User: What chemical problem does this site on a bacterial universal stress protein pose for a minibinder?

Target sequence: MLKILVPIDGSDNSNRALDHLLTLRANGSALDIHLLNVQIPIDSGHARMFVSHDDIESWHRDEGLKALAGARARLDAAGIPYTHHIAVGHVADTIVRFANEHHFDKILMGTHGHGGLLQTLLGSVAKAVLERSPIPVTLVKPDAKG

Starting binder: DDEEEIEEEILLAFEEGLIVFVYLFLDLVEDYLEEEEEEVDEEELEEVEEFFFNYAFRFFVFQFPRQVKRIIERYNQ

Predicted starting complex, target first:
Amino acid sequence: MLKILVPIDGSDNSNRALDHLLTLRANGSALDIHLLNVQIPIDSGHARMFVSHDDIESWHRDEGLKALAGARARLDAAGIPYTHHIAVGHVADTIVRFANEHHFDKILMGTHGHGGLLQTLLGSVAKAVLERSPIPVTLVKPDAKG
Amino acid sequence: DDEEEIEEEILLAFEEGLIVFVYLFLDLVEDYLEEEEEEVDEEELEEVEEFFFNYAFRFFVFQFPRQVKRIIERYNQ
Repeated sequence: MLKILVPIDGSDNSNRALDHLLTLRANGSALDIHLLNVQIPIDSGHARMFVSHDDIESWHRDEGLKALAGARARLDAAGIPYTHHIAVGHVADTIVRFANEHHFDKILMGTHGHGGLLQTLLGSVAKAVLERSPIPVTLVKPDAKG
Repeated sequence: DDEEEIEEEILLAFEEGLIVFVYLFLDLVEDYLEEEEEEVDEEELEEVEEFFFNYAFRFFVFQFPRQVKRIIERYNQ
């Protein structure tokens, strides 16, 4: 059974990477699927003066669940089991560290295929993960046909 | 008047929250630009600023929901 980490940022592009997993599963591959959303740290000195650690944790949890909702709905609708995770840190470093520390076989993620902030952010993370990952990374480009 | 004192405290907390919002927004944009290895053109910068402005605003509303609600109610009167 392949243990696959799927970073999800809530974008349509990251959610469409799951369509590749659905194809692999339909072809008989046994997959242990883990979704990961990485929340950016709130370490601004001004914010920290007025906001408790517990409030920041609640914010990260709520934002992380929001980001994962589309991917989770896709897998739930397909009847595919998965585990989800929410981590806090610098996105590419956190993805690589999480994959390595938890002994994942592969990282599966989208890549940016159009301009715009969301596509640009995902593309920068994907590039950094490729450069830093000690395990295989599969990039799924947005399919212009669907 | 107890109601006037309560509203003054709410407005002061709201003003402090706006300061947090502005600095969080600026720090997020600055951190993004420092971590980005490639130059960010003007169109991308506008998109980055819009993204982090909305992020910081949502955090501000999350942190100060009662104060935001009361200010909105005053403006709708």

Reply: The site mixes greasy and charged surface. The target offers I40, I42, F50, V51, W59 and L117 for hydrophobic contact, but also the acids D55, D62 and E63. A binder has to cover the former without stranding polar groups away from water. All structures and outcomes here are computed, with each mutation's effect inferred from a predicted complex rather than measured. Each design is compared with the parent, meaning the best binder so far.

User: Should the binder mutation F62->Y go into the affinity-maturation round?

Reply: Yes; it is predicted to boost binding greatly, and this design becomes the parent. F62, in the binder's second helix, rests against the target's S58 and W59. Tyrosine keeps that contact and adds hydrogen bonds to their backbone and to the target's D62. A ring carrying a hydroxyl probably suits this border between aromatic and acidic surface.

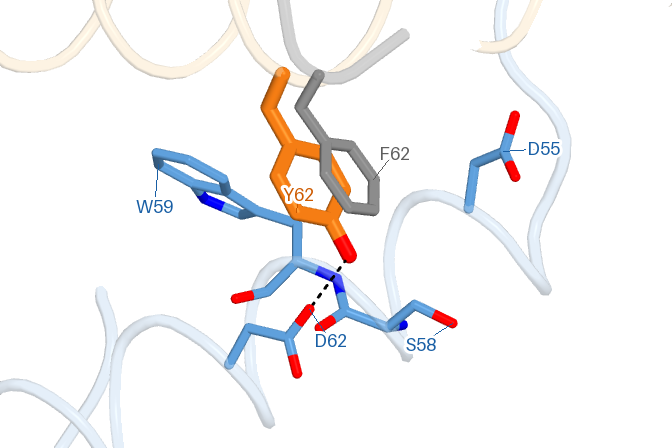
F62->Y beside target D55, S58, W59 and D62, with the old side chain gray, the new one orange and target residues blue. Here and below, any dashes link polar atoms that lie close in one sampled model; some don't hold up in repeat predictions, and the text doesn't count them.

User: Say we engineer R58->Y into the binder. Gain, loss, or no real change?

Reply: A large predicted loss, so R58 stays. This second-helix arginine lies along the target's W59 and forms a salt bridge with its E63, despite the target's positive K66 nearby. Tyrosine cannot supply that charge, which may matter, but the variant has no reliable docking to inspect.

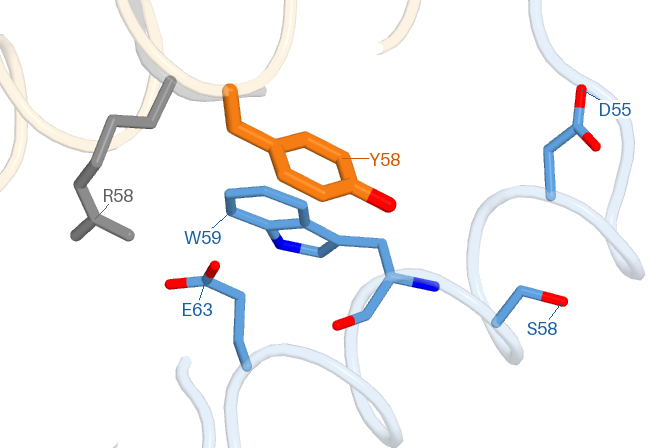
R58->Y overlaid on the parent's pose, near target W59 and E63.

User: Does Y55->G with Y62->F give better affinity than the parent has?

Reply: No, far poorer predicted affinity, and the model cannot place the binder confidently. Y55, also in the second helix, touches the target's I42 and W59 and hydrogen-bonds to W59 and the I40 backbone. Glycine removes that side chain, while phenylalanine gives up the helpful hydroxyl at 62. How much Y55->G adds to the damage is unclear.

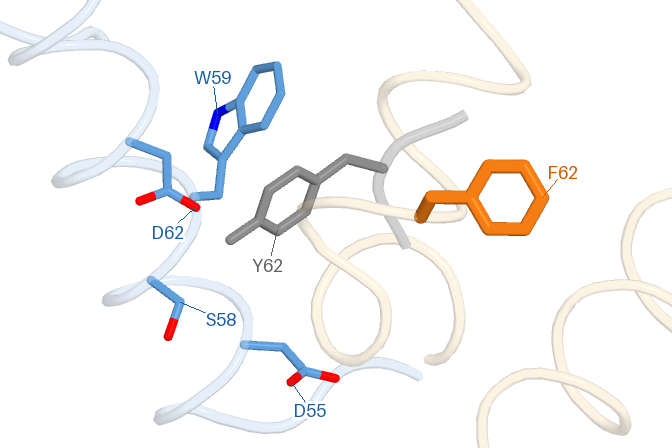
Y62->F overlaid on the parent's pose, near target S58, W59 and D62.

User: Is E35->P worth including in affinity maturation?

Reply: It is optional; predicted binding seems unaffected, and the parent stands. E35, in the first helix, hydrogen-bonds to the target's H90, whereas proline makes no lasting contact. That bond apparently contributes little, as is common for polar contacts that compete with water.

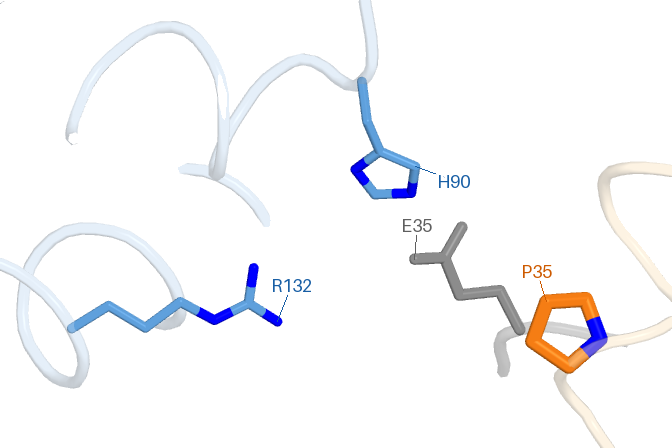
E35->P near target H90 and R132.

User: Suppose we combine Y32->V and Y55->D. Gain, loss, or neither?

Reply: A large predicted loss, with no dependable binding pose, so neither is kept. Y32 in the first helix leans on the target's L121, and valine has less reach. Aspartate at 55 would put a charge where a ring covers the target's I42 and W59. Either change could be responsible.

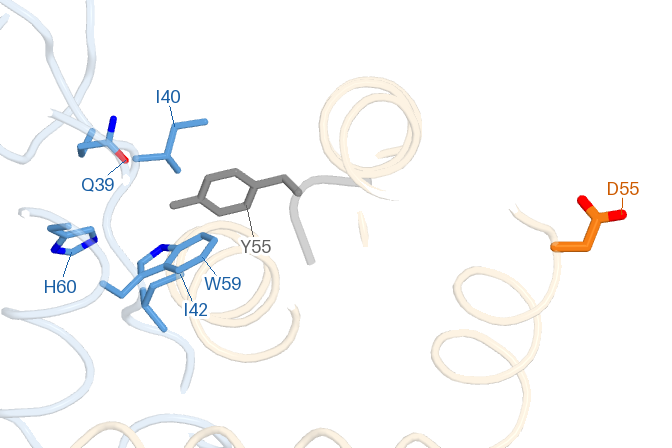
Y55->D overlaid on the parent's pose, near target I40, I42 and W59.

User: Does Q63->I with P65->K improve on the parent's affinity?

Reply: Yes, predicted affinity is better, and this design is the new parent. Both sit in the second helix. Isoleucine loses glutamine's hydrogen bond to the target's D55 but still touches D55 and V51, plausibly making a better hydrophobic partner for the valine. Neither residue at 65 makes steady target contact, though replacing proline may steady the helix. The credit cannot be divided between them.

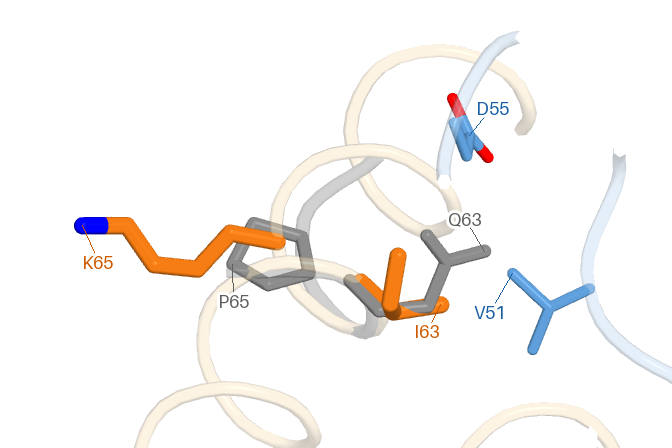
Q63->I and P65->K, with target V51 and D55.

User: Should E16->S with Y55->W go into the maturation round?

Reply: No; the pair is predicted to undermine binding. Serine at 16, in the first helix, still touches the target's F50, as glutamate does. Tryptophan at 55 retains contact with the target's I40, I42 and W59 but loses the hydrogen bond to W59. A larger ring may be no substitute for tyrosine's hydroxyl, although E16->S could also contribute.

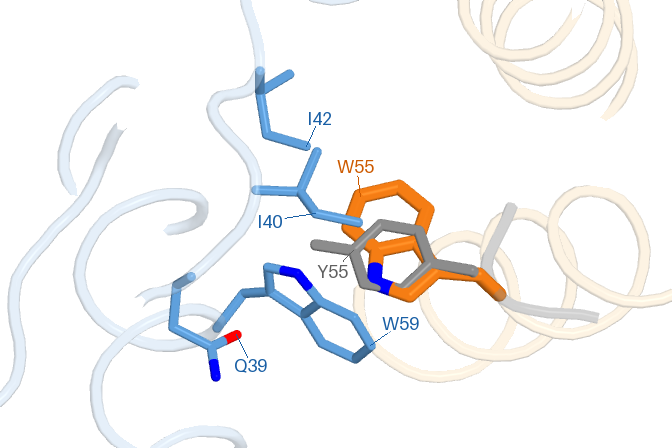
Y55->W beside target I40, I42 and W59.

User: Say we introduce F59->Y. Gain, loss, or no real change?

Reply: A predicted loss, so F59 stays. This second-helix ring sits among the target's I42, V51 and W59. Tyrosine gains a hydrogen bond to the target's A47 backbone but loses V51, and the binder's I19 and V20 also shed contacts. Accommodating a hydroxyl in this greasy spot seems to cost more than the bond repays.

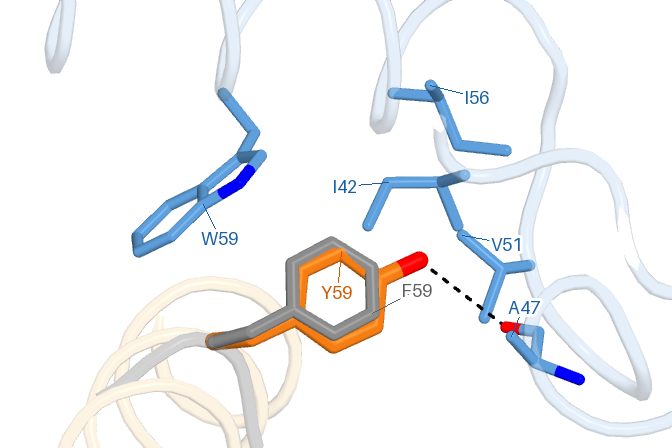
F59->Y among target I42, A47, V51 and W59.

User: Does E44->T give better affinity than the parent has?

Reply: No, about equal predicted affinity, and it is not carried forward. In the parent, this second-helix glutamate has no persistent target contact, and threonine makes none either, so there is little to gain or lose.

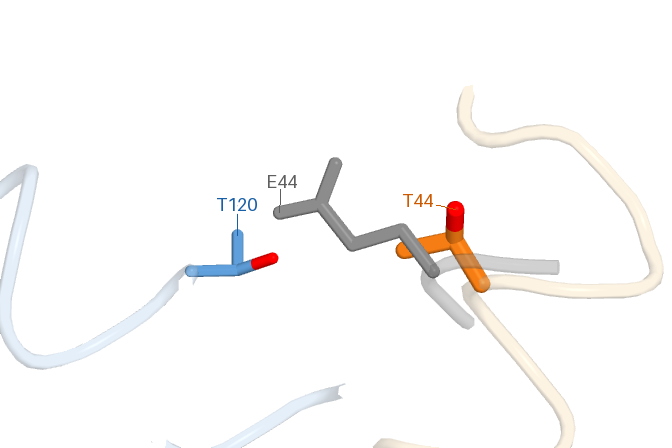
E44->T near target T120.

User: Do D27->H and E47->H belong in the maturation round?

Reply: They are optional; modelled binding seems unaffected, and the parent remains. D27 in the first helix only grazes the target's S44, while histidine rests against it and hydrogen-bonds to the target's D43. In the second helix, E47 contacts the target's G116 and L117, but its replacement only brushes L117 and L118. The changes may cancel, or both may be minor.

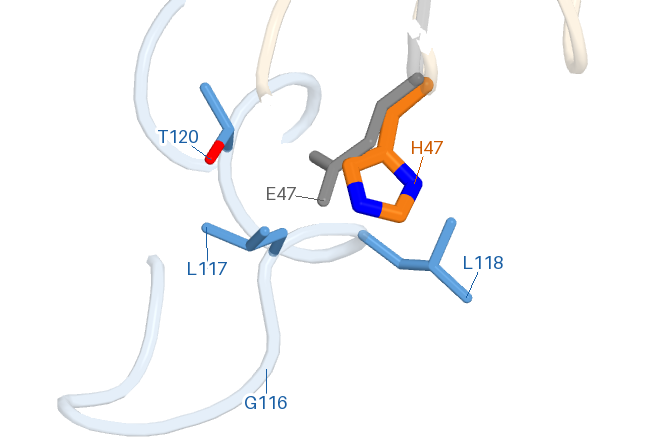
E47->H beside target G116, L117 and L118.

User: And if we engineer in D27->E: gain, loss, or neither?

Reply: No real change in predicted binding, so D27 stays. The longer acid reaches the target's S44 more fully, while the binder's L24 and Y55 lose touch with the target's I42. Closer contact with S44 brings no evident net benefit.

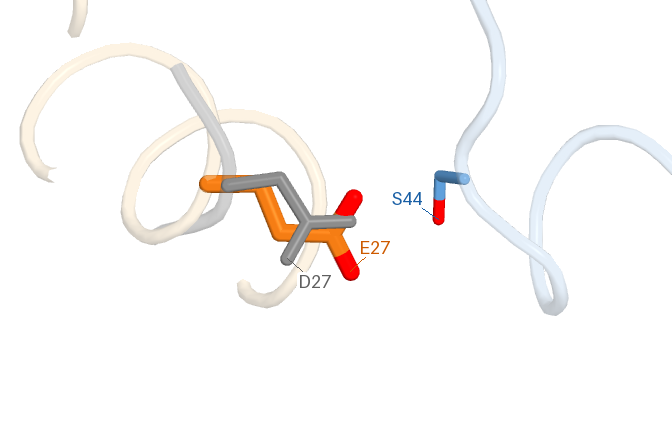
D27->E beside target S44.

User: Does F51->W beat the parent's affinity?

Reply: No, predicted affinity is about equal, and F51 is retained. This second-helix phenylalanine lies against the target's L117 and L118, while tryptophan touches only L117. The leucine patch appears to accept either ring without rewarding extra bulk.

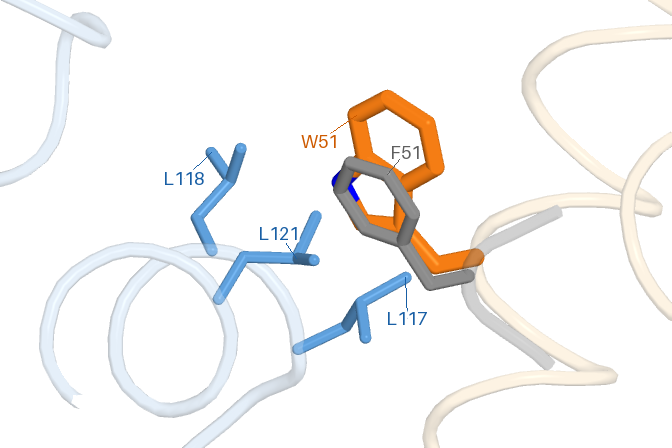
F51->W near target L117, L118 and L121.

User: Should E16->M with Y62->T go forward into maturation?

Reply: No; together they seem to weaken predicted binding. Methionine preserves the contact between position 16 and the target's F50. Threonine at 62 still touches the target's W59 but loses tyrosine's hydrogen bonds to S58 and D62. Its hydroxyl probably sits too close to the backbone to reach them, though the paired mutation leaves the cause uncertain.

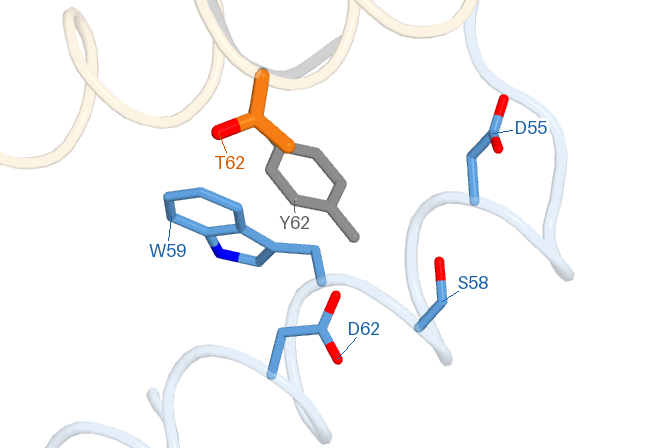
Y62->T near target S58, W59 and D62.

User: Say we make Y23->G. Gain, loss, or no real change?

Reply: No real change is predicted, and the parent stands. Y23 in the first helix rests on the target's H46, and glycine gives up that contact. The ring seems dispensable, perhaps because the binder's I19 and V20 also cover H46.

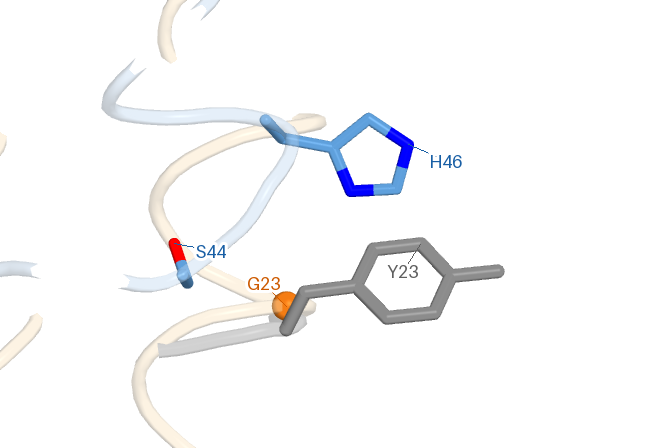
Y23->G near target S44 and H46.

User: Does R58->W with F59->V offer better affinity than the parent?

Reply: No, poorer predicted affinity. Tryptophan at 58 still meets the target's W59 and avoids the like-charge pairing with K66, but forfeits the salt bridge to E63. Valine at 59 keeps the target's I42 and W59 but no longer reaches V51. Both losses are plausible causes, and this design cannot separate them.

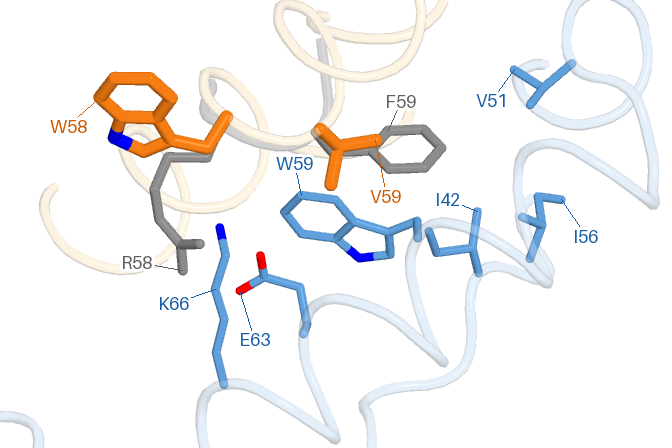
R58->W and F59->V near target I42, V51, W59, E63 and K66.

User: Would you put Y32->H with F59->V into the maturation round?

Reply: No; the combination is expected to undermine binding. Histidine preserves the contact between position 32 and the target's L121, while valine again misses the target's V51. Every substitution at 59 so far loses V51 in a design that fares worse, suggesting that this contact matters, although F59->V is not tested alone.

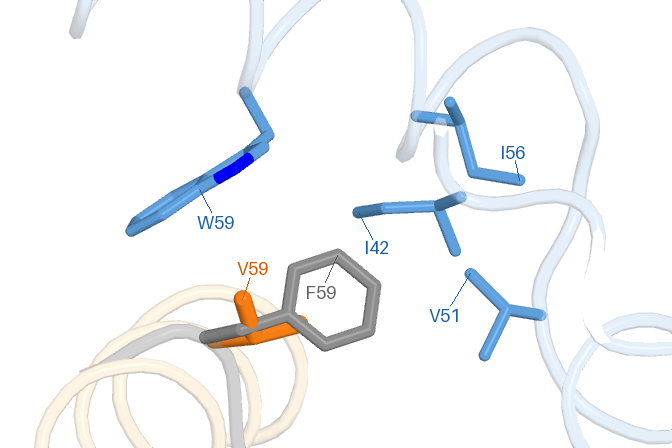
F59->V among target I42, V51, I56 and W59.

User: Suppose we build in I63->Y. Gain, loss, or neither?

Reply: A predicted loss, so I63 stays. Isoleucine fits against the target's V51 and D55. Tyrosine keeps V51 but leaves D55 for F50, touching it and hydrogen-bonding to its backbone. The binder's first helix also loses contacts with the target's H46 and I42, so the bulky ring may be shifting the fit.

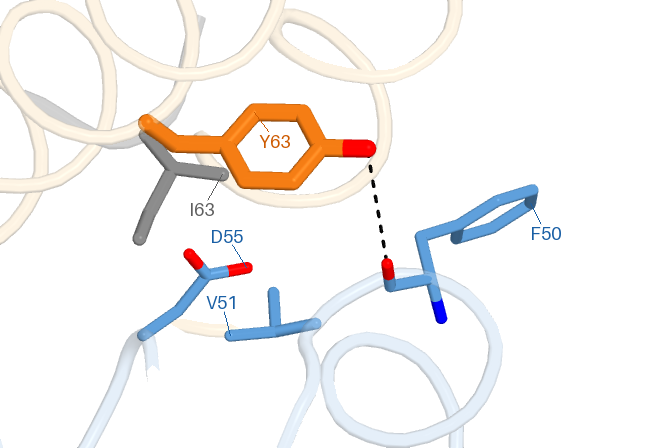
I63->Y beside target F50, V51 and D55.

User: Does E35->K with Y62->R give better affinity than the parent has?

Reply: No, far poorer predicted affinity. Lysine at 35 rests on the target's H90, which the parent's glutamate only skims. Arginine at 62 touches the target's W59, hydrogen-bonds to S58 and forms a salt bridge with D62, but lacks tyrosine's ring and its bond to the S58 backbone. Since position 35 tolerates proline, Y62->R is the likelier cause, though that is unproven and the contacts do not explain so large a drop.

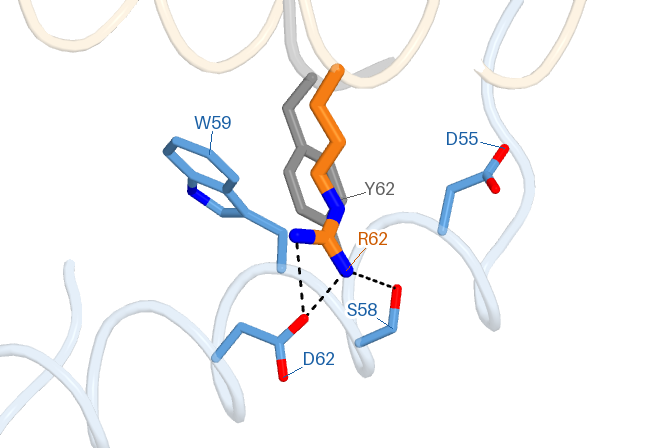
Y62->R beside target S58, W59 and D62.

User: Which design comes out best overall?

Reply: The one carrying F62->Y, Q63->I and P65->K. It has a confidently modelled interface and far better predicted binding than the starting binder.

Final sequence: DDEEEIEEEILLAFEEGLIVFVYLFLDLVEDYLEEEEEEVDEEELEEVEEFFFNYAFRFFVYIFKRQVKRIIERYNQ

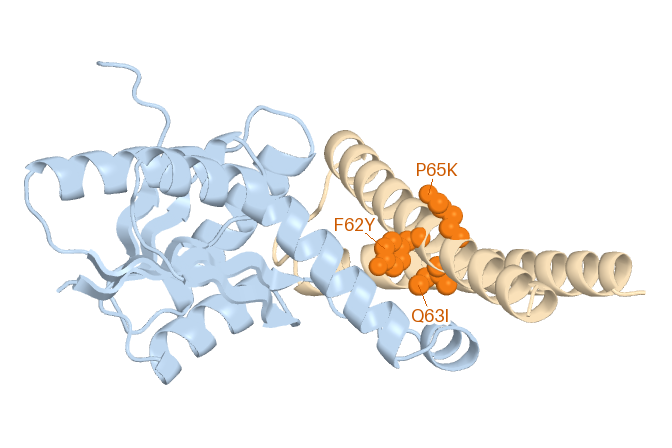
The final complex, with the target pale blue, the binder pale orange and side chains that differ from the start as orange spheres.

User: What does this target want from a binder?

Reply: The predictions favor a second helix that gathers Y55, R58, F59 and Y62 around the target's W59. Position 62 does best with tyrosine, pairing ring contact with hydrogen bonds to the target's S58 and D62. Position 59 favors phenylalanine, large and nonpolar enough to span the target's I42, V51 and W59. Arginine at 58 supplies a partner for the target's E63, and tyrosine at 55 appears preferred, though that evidence comes from paired mutations.

Beside this core, the predictions favor isoleucine at 63 against the target's V51, together with lysine in place of proline at 65. The binder's R66 and R70 pair with the target's D55, but their importance is untested. Positions 23, 27, 35, 44, 47 and 51 tolerate the substitutions tried.

The changes to avoid are aromatics at 58, tyrosine at 59 or 63 and, less certainly, a smaller residue at 59 or replacement of the tyrosines at 55 and 62. An added hydrogen bond or salt bridge is not enough when it disturbs the modelled fit.